Designing a nanobody against a HicB family protein

The surface this nanobody covers is a patch of helix, strand and loop on a HicB family protein from Pseudomonadota, where charged side chains lie among hydrophobic ones. The target sequence may be just one domain of that protein. Every structure and outcome here is computed by a prediction model, and none is measured in an assay.

Target sequence: MNKAEVIDVIVGQYDNGLWYATAPAIPWLAAEGDSQGNVMETIESIAPALRGRLCLDIPFELDWLVMDADK

Starting nanobody: EVQLVESGGGLVQAGGSLRLSCAASGFTISDYNLYWYRQAPGKEREWVAAIFDDSDTVYADSVKGRFTISRDNSKNTVYLQMNSLKPEDTAVYYCNVRRPKRGGGLESYWGQGTQVTVSS

Computed backbone of the complex, before any changes:
């Protein structure tokens, strides 16, 4: 297992203060919540289902991209 | 107009059961991933369970084995069956439906919540 699948997760904040996380490559892997940590924690709780659903033979890593509020 | 309306909350003794419903209108839930969250007083909203568009499910560790999320696409409704309830399950429970937008962000809708109170 020398190579891991890297899954990009975009983390941002709406103008109303609510945080979001979304994985462009994996539409069902998404969260909203009250803080950056809250949404990241939710993604980490959901992501293990990825191995079972996608039948991945290799480990994966989450690559967090935290966006500005102007996005 | 899109709406999500939660119902089924109430006061229950520890060890009891409740079934929450979240009825959707203005859109069809079949294309969405569906979530239950809860918020205890003074705390942030906490994710509880998800059911995906293929009907597979995932649960937070704190509720595994006690809660079951399900969906009925013909009734445009998502459910949360809560068994073996504990005082720490006391919270306002929210349903949330989500799918990604093209170009980033989420198409996301929240309900107003239903109160669940578990007495010891």
């Amino acid at each position: 297992m020398n190579k891991a699948e890297v899954i990009d997760v975009i983390v941002g904040q709406y103008d109303n203060g609510l945080w979001y996380a979304t994985a462009p490559a994996i539409p069902w892997l998404a969260a909203e919540g009250d803080s950056q940590g809250n949404v990241m924690e939710t993604i980490e709780s959901i992501a293990p289902a990825l191995r079972g659903r996608l039948c991945l033979d290799i480990p994966f890593e989450l690559d967090w991209l935290v966006m500005d509020a102007d996005k | 107009e899109v709406q999500l309306v939660e119902s089924g909350g109430g006061l229950v003794q520890a060890g009891g059961s409740l079934r929450l419903s979240c009825a959707a209108s203005g859109f069809t839930i079949s294309d969405y991933n569906l979530y239950w969250y809860r918020q205890a007083p003074g705390k942030e909203r906490e994710w509880v369970a998800a059911i995906f568009d293929d009907s597979d499910t995932v649960y937070a560790d704190s509720v595994k084995g006690r809660f079951t999320i399900s969906r009925d696409n013909s009734k445009n409704t998502v459910y949360l069956q809560m068994n073996s309830l504990k005082p720490e399950d006391t919270a306002v429970y929210y349903c949330n439906v989500r799918r990604p937008k093209r170009g980033g962000g989420l198409e996301s809708y929240w309900g107003q919540g239903t109160q669940v109170t578990v007495s010891s």

Residues are numbered sequentially along each chain, not by an antibody scheme. Each trial changes the binder's running best, which at first is the starting nanobody.

1. Q: Does S to V at position 108, in CDR3, raise, lower or preserve predicted binding? A: It lowers it. The binder's S108 hydrogen-bonds to the target's E32, and with valine the model cannot place the binder reliably. Valine has no hydroxyl to offer a carboxylate, which probably explains the loss. The change is dropped.

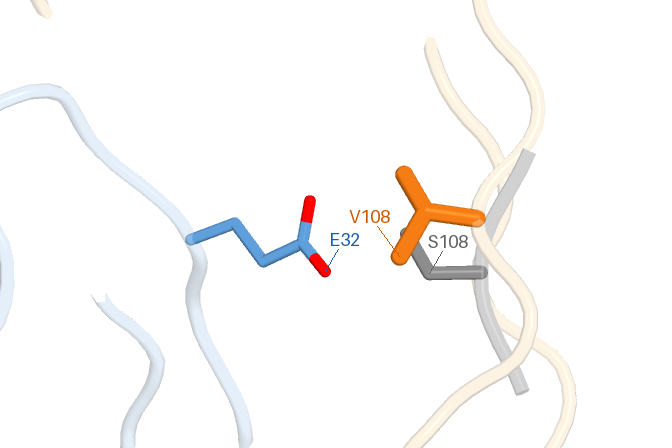
S to V at position 108 beside the target's E32, with the old side chain gray, the new one orange and target residues blue. The close-ups each come from a single predicted structure, whose polar contacts are dashed; some don't hold up in repeat predictions, and the text doesn't count them.

2. Q: Could you tell me whether Y to L at position 35 in CDR1, with F to L at position 52 in CDR2, improves predicted affinity? A: No, it holds about steady. The binder's Y35 hydrogen-bonds to the backbone of the target's W28, whereas L35 finds no lasting contact. Position 52 moves from the target's W28 and I46 to its L50 and R53, and the binder's R98 stops packing against the target's E32. Neither aromatic ring seems essential, but the running best stays.

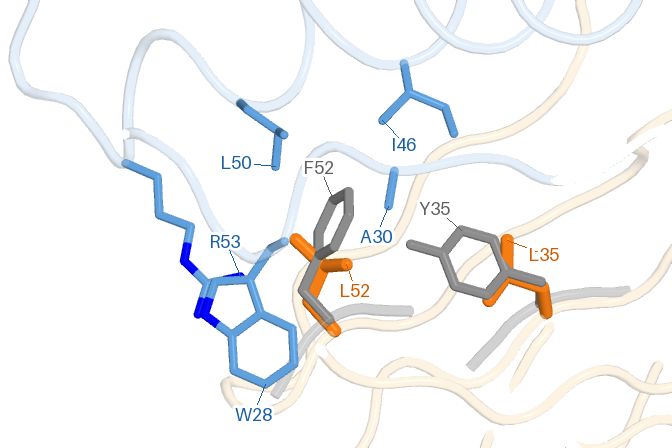
Y to L at position 35 and F to L at position 52, with the target's W28, A30, I46, L50 and R53.

3. Q: Should I worry that T to Q at position 57, in CDR2, might wreck binding? A: No, it is predicted to leave binding about the same. Neither side chain keeps in touch with the target, so a longer polar group presumably has nothing to gain. T57 stays.

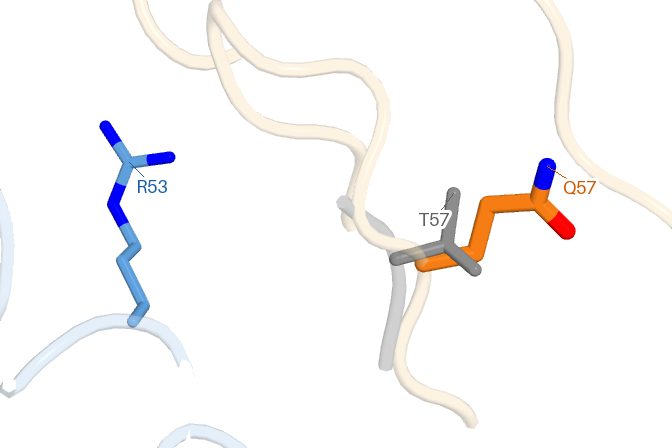
T to Q at position 57, with the target's R53.

4. Q: Will G to D at position 105 and S to K at position 108, both in CDR3, let the binder engage more strongly? A: No, less strongly, by prediction. The binder's G105 has no stable contact, its S108 bonds to the target's E32, and the variant's pose is uncertain. Lysine could in principle pair with glutamate but may be too long here, while aspartate may restrict a loop that glycine leaves flexible. The two effects cannot be separated, and both changes are dropped.

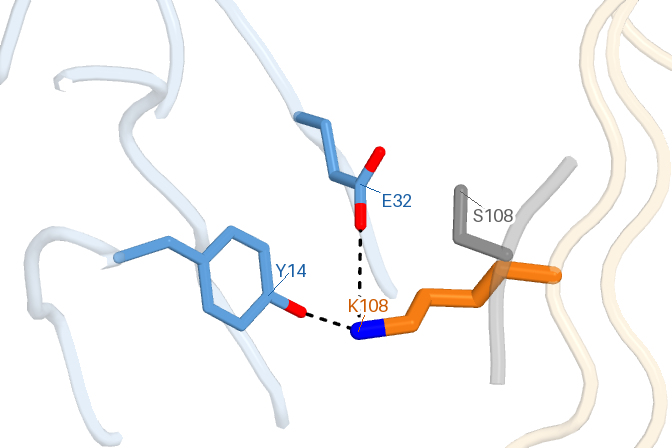
S to K at position 108, with the target's Y14 and E32.

5. Q: Do F to L at position 52 and S to L at position 108 together raise, lower or preserve predicted binding? A: They lower it. The binder's F52 rests against the target's W28 and I46 and its S108 bonds to E32, but the variant yields no dependable pose. Since L52 is tolerated in trial 2, suspicion falls on losing the serine, though this pair does not isolate it. Neither change is kept.

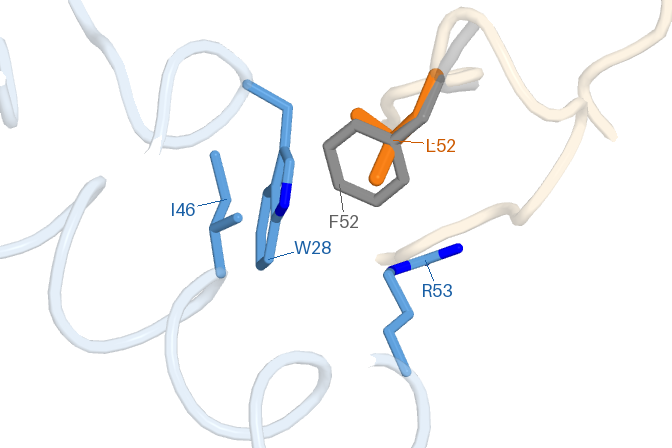
F to L at position 52, laid onto the earlier design's pose, with the target's W28, I46 and R53.

6. Q: Can you say whether N to F at position 33, in CDR1, improves predicted affinity? A: Yes, it improves. The binder's N33 touches the target's W28 and hydrogen-bonds to its backbone. Phenylalanine gives up that bond but lies against both P27 and W28. Proline and tryptophan offer broad nonpolar faces, so covering them is probably worth more than the bond. F33 enters the running best.

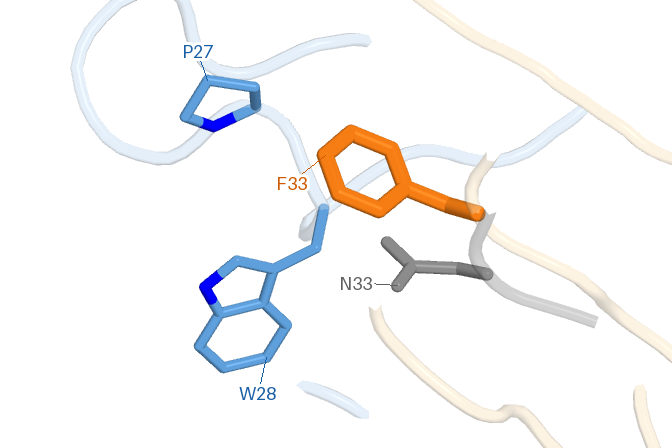
N to F at position 33, with the target's P27 and W28.

7. Q: Is there reason to fear that D to E at position 54, in CDR2, harms binding? A: No, predicted binding is much the same. The binder's D54 forms a salt bridge with the target's R53, and the longer glutamate settles on no partner. That bridge appears dispensable, perhaps because exposed charges are nearly as well satisfied by water. D54 stays.

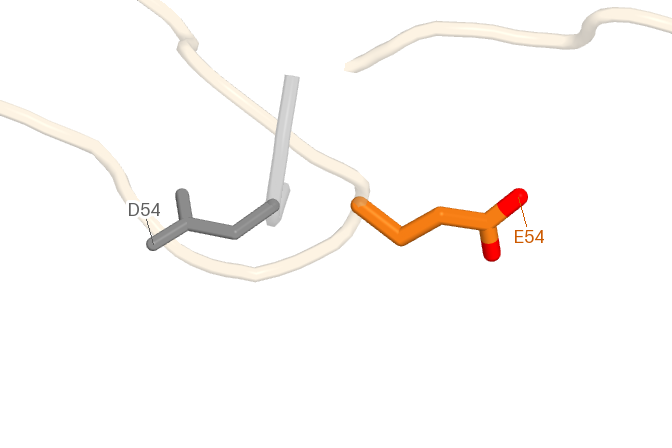
D to E at position 54, with the old binder laid onto the new pose and no target residue near enough to draw.

8. Q: Will F to Y at position 33 and F to W at position 52 tighten the binder's hold? A: No, the predicted hold is about as strong. Tyrosine covers the target's P27 and W28 as phenylalanine does. In the running best, the binder's F52 meets the target's W28 and R53; tryptophan also reaches I46 and A49, while the binder's D54 loses its bridge to R53. Wider contact brings no net gain, and the pair is set aside.

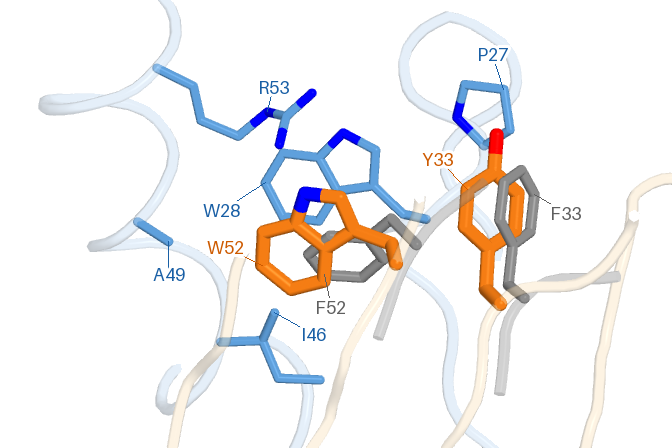
F to Y at position 33 and F to W at position 52, with the target's P27, W28, I46, A49 and R53.

9. Q: Does S to D at position 108 raise, lower or preserve predicted binding? A: It lowers it sharply. The serine's hydrogen bond to the target's E32 gives way to a complex the model cannot settle. Aspartate would set one negative charge beside another, a likely reason for the size of the drop. With valine, lysine and leucine variants also faring worse, the site seems to favor a small, neutral hydrogen-bond donor. S108 stays.

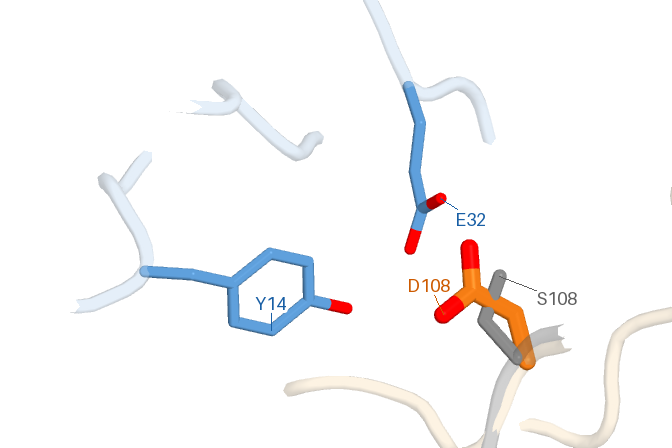
S to D at position 108, laid onto the earlier design's pose, with the target's Y14 and E32.

10. Q: Would you tell me whether F to W at position 52, on its own, improves predicted affinity? A: No, it stays about level. The larger ring keeps the target's W28 but trades R53 for L50, and the bridge from the binder's D54 to R53 again disappears. This site seems roomy enough to accept bulk without rewarding it. F52 stays.

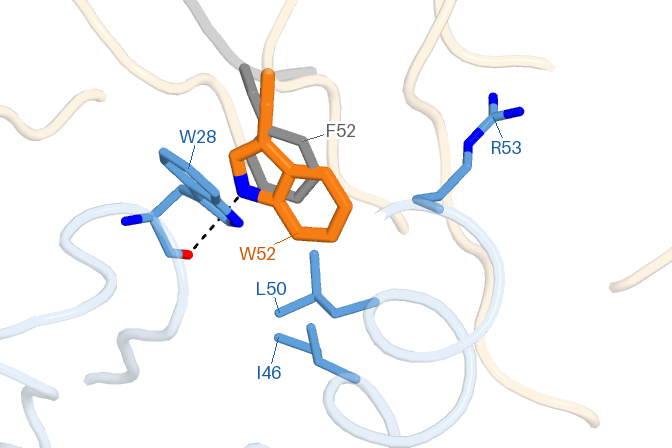
F to W at position 52, with the target's W28, I46, L50 and R53.

11. Q: Should I worry that L to V at position 34, in CDR1, might spoil binding? A: No, it is predicted to enhance it. Neither residue makes a persistent contact with the target, so the contacts do not explain the gain. One possibility is that valine adjusts how its binder neighbors F33 and Y35 are presented. V34 joins the running best.

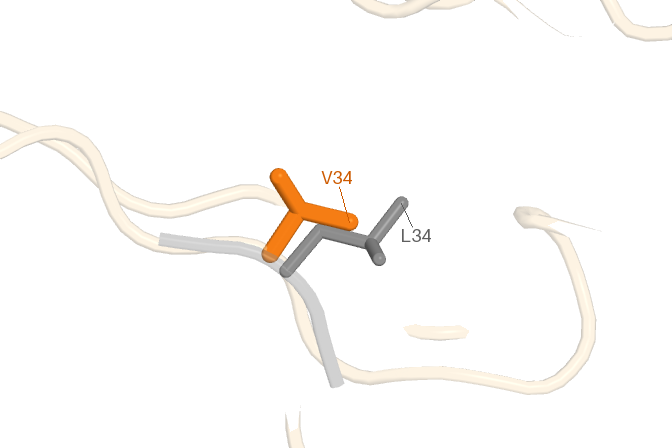
L to V at position 34, with no target residue near enough to draw.

12. Q: Will F to D at position 33 let the binder engage more strongly? A: No, it is predicted to engage far less strongly. Phenylalanine covers the target's P27 and W28, while aspartate only grazes W28. Elsewhere, the binder's Y37 loses its hydrogen bond to the backbone of the target's E32, and the binder's R98 exchanges its salt bridge with E32 for contacts with A30's backbone and A31. A short, charged side chain probably suits this nonpolar patch poorly. F33 stays.

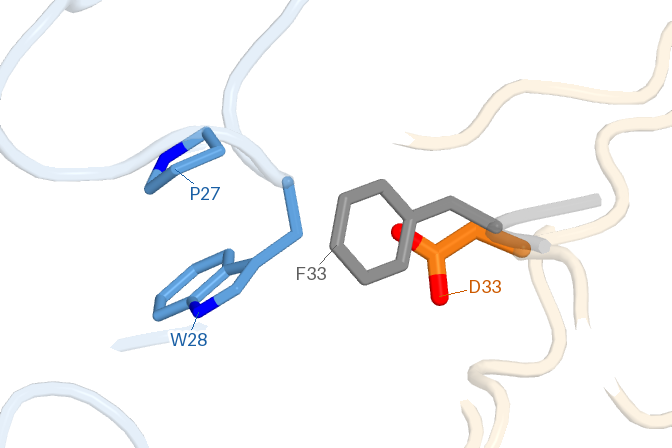
F to D at position 33, with the target's P27 and W28.

13. Q: Do T to S at position 57 and R to T at position 98, in CDR2 and CDR3, raise, lower or preserve predicted binding? A: They raise it. Position 57 remains out of contact. The binder's R98 packs against the target's A30 and forms a salt bridge with E32, whereas threonine merely brushes A30. The binder's L106 gains packing against A30 and a backbone hydrogen bond to the target's Y14. The binder's Y37 swaps its bond to E32's backbone for contact with the target's T42, and the binder's E44 and R45 lose, respectively, packing and a backbone bond to the target's D34. A smaller residue at 98 may let CDR3 settle differently, but neither change is tested alone. Both are carried forward.

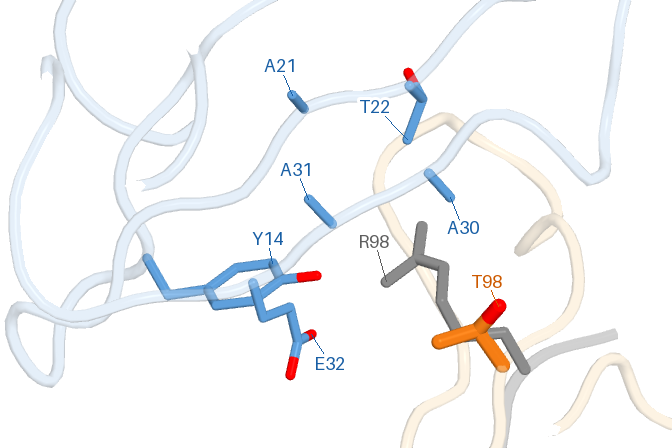
R to T at position 98, with the target's Y14, A21, T22, A30, A31 and E32.

14. Q: Could you say whether E to D at position 107, in CDR3, improves predicted affinity? A: No, it is about unchanged. Neither acid holds a contact with the target, so shortening it plausibly matters little. The bridge from the binder's D54 to the target's R53 also lapses, at no evident cost. E107 stays.

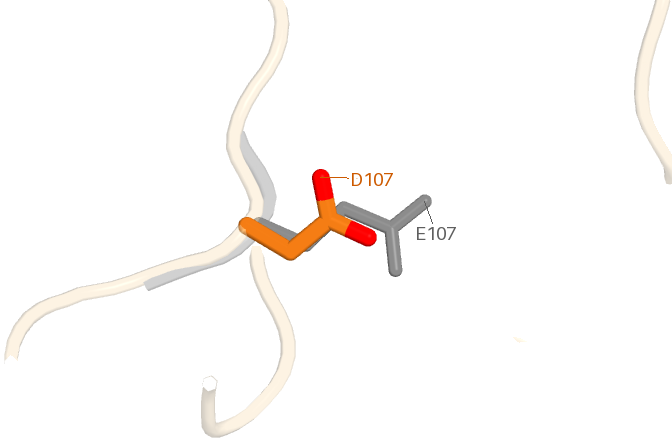
E to D at position 107, with no target residue near enough to draw.

15. Q: Need I worry that F to I at position 33, with F to E at position 52, might damage binding? A: No, predicted binding is roughly preserved. Isoleucine still covers the target's P27 and W28, suggesting that nonpolar surface can stand in for a ring. Glutamate at 52 gives up the target's L50 and R53 but packs against W28 and hydrogen-bonds to it. The binder's A50 and D56 also reach W28, and its S57 backbone bonds to R53 as the D54 bridge is lost. These exchanges may balance out, and the running best stays.

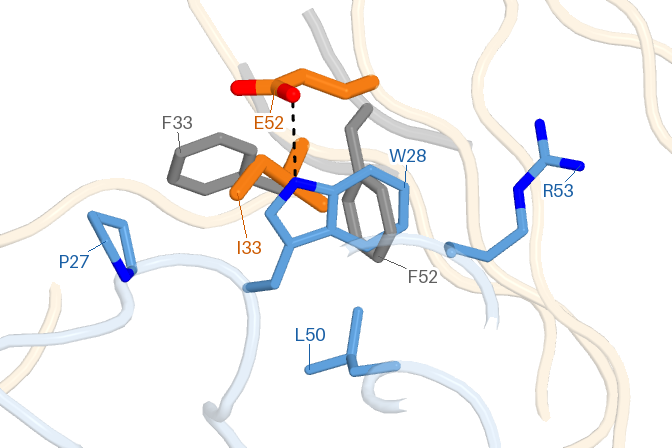
F to I at position 33 and F to E at position 52, with the target's P27, W28, L50 and R53.

16. Q: Will F to Y at position 33 and G to P at position 104, in CDR3, strengthen engagement? A: Yes, the predicted engagement is stronger. Tyrosine keeps the packing on the target's P27 and W28. The binder's G104 has no regular partner, and proline lightly touches the target's Y20. The binder's E44 and R45 regain their lost contacts with the target's D34. Proline may stiffen CDR3 in a useful shape, though the gain belongs to the pair. Both changes are kept.

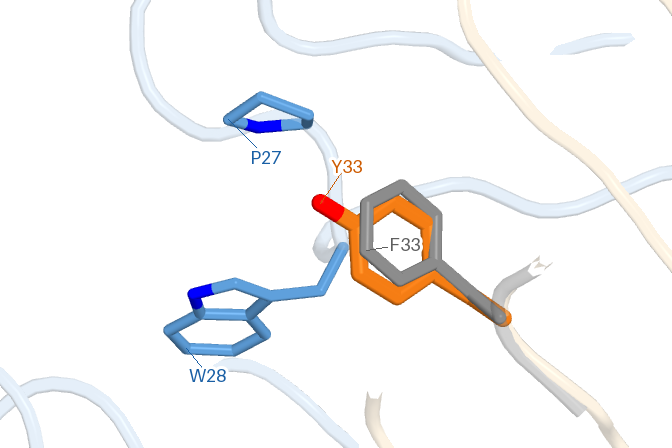
F to Y at position 33, with the target's P27 and W28.

The overall best design comes from trial 16 and carries Y33, V34, S57, T98 and P104. It is predicted to bind far better than the start, with a confidently modelled interface.

Final nanobody: EVQLVESGGGLVQAGGSLRLSCAASGFTISDYYVYWYRQAPGKEREWVAAIFDDSDSVYADSVKGRFTISRDNSKNTVYLQMNSLKPEDTAVYYCNVTRPKRGPGLESYWGQGTQVTVSS

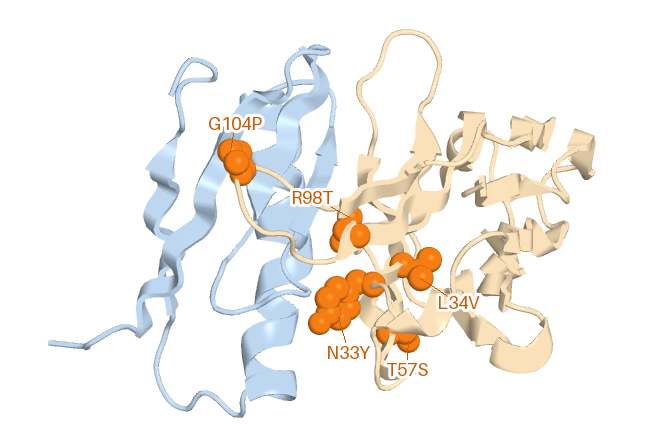
The whole final complex, with the target pale blue, the binder pale orange and the side chains that differ from the start as orange spheres.

What does this target want from a binder? The predictions favor a sizeable, largely nonpolar side chain at binder position 33, such as phenylalanine or tyrosine, over the target's P27 and W28. They also favor serine at 108, bonding to the target's E32. Around these, the binder's Y37 and W110 hydrogen-bond to E32, R45 pairs with the target's D34, W47 lies on the helix at T42, S45 and I46, and L106 covers the target's T22 and A30. None of those supporting binder residues is varied, so their importance is inferred from contacts alone.

Binder position 52 accepts varied side chains, and the salt bridges from binder positions 54 and 98 appear optional. Residues with little or no contact can matter too: the predictions favor valine at 34, serine at 57 together with threonine at 98, and proline at 104 together with tyrosine at 33. They argue against giving up the serine at 108, and most strongly against aspartate at either 108 or 33.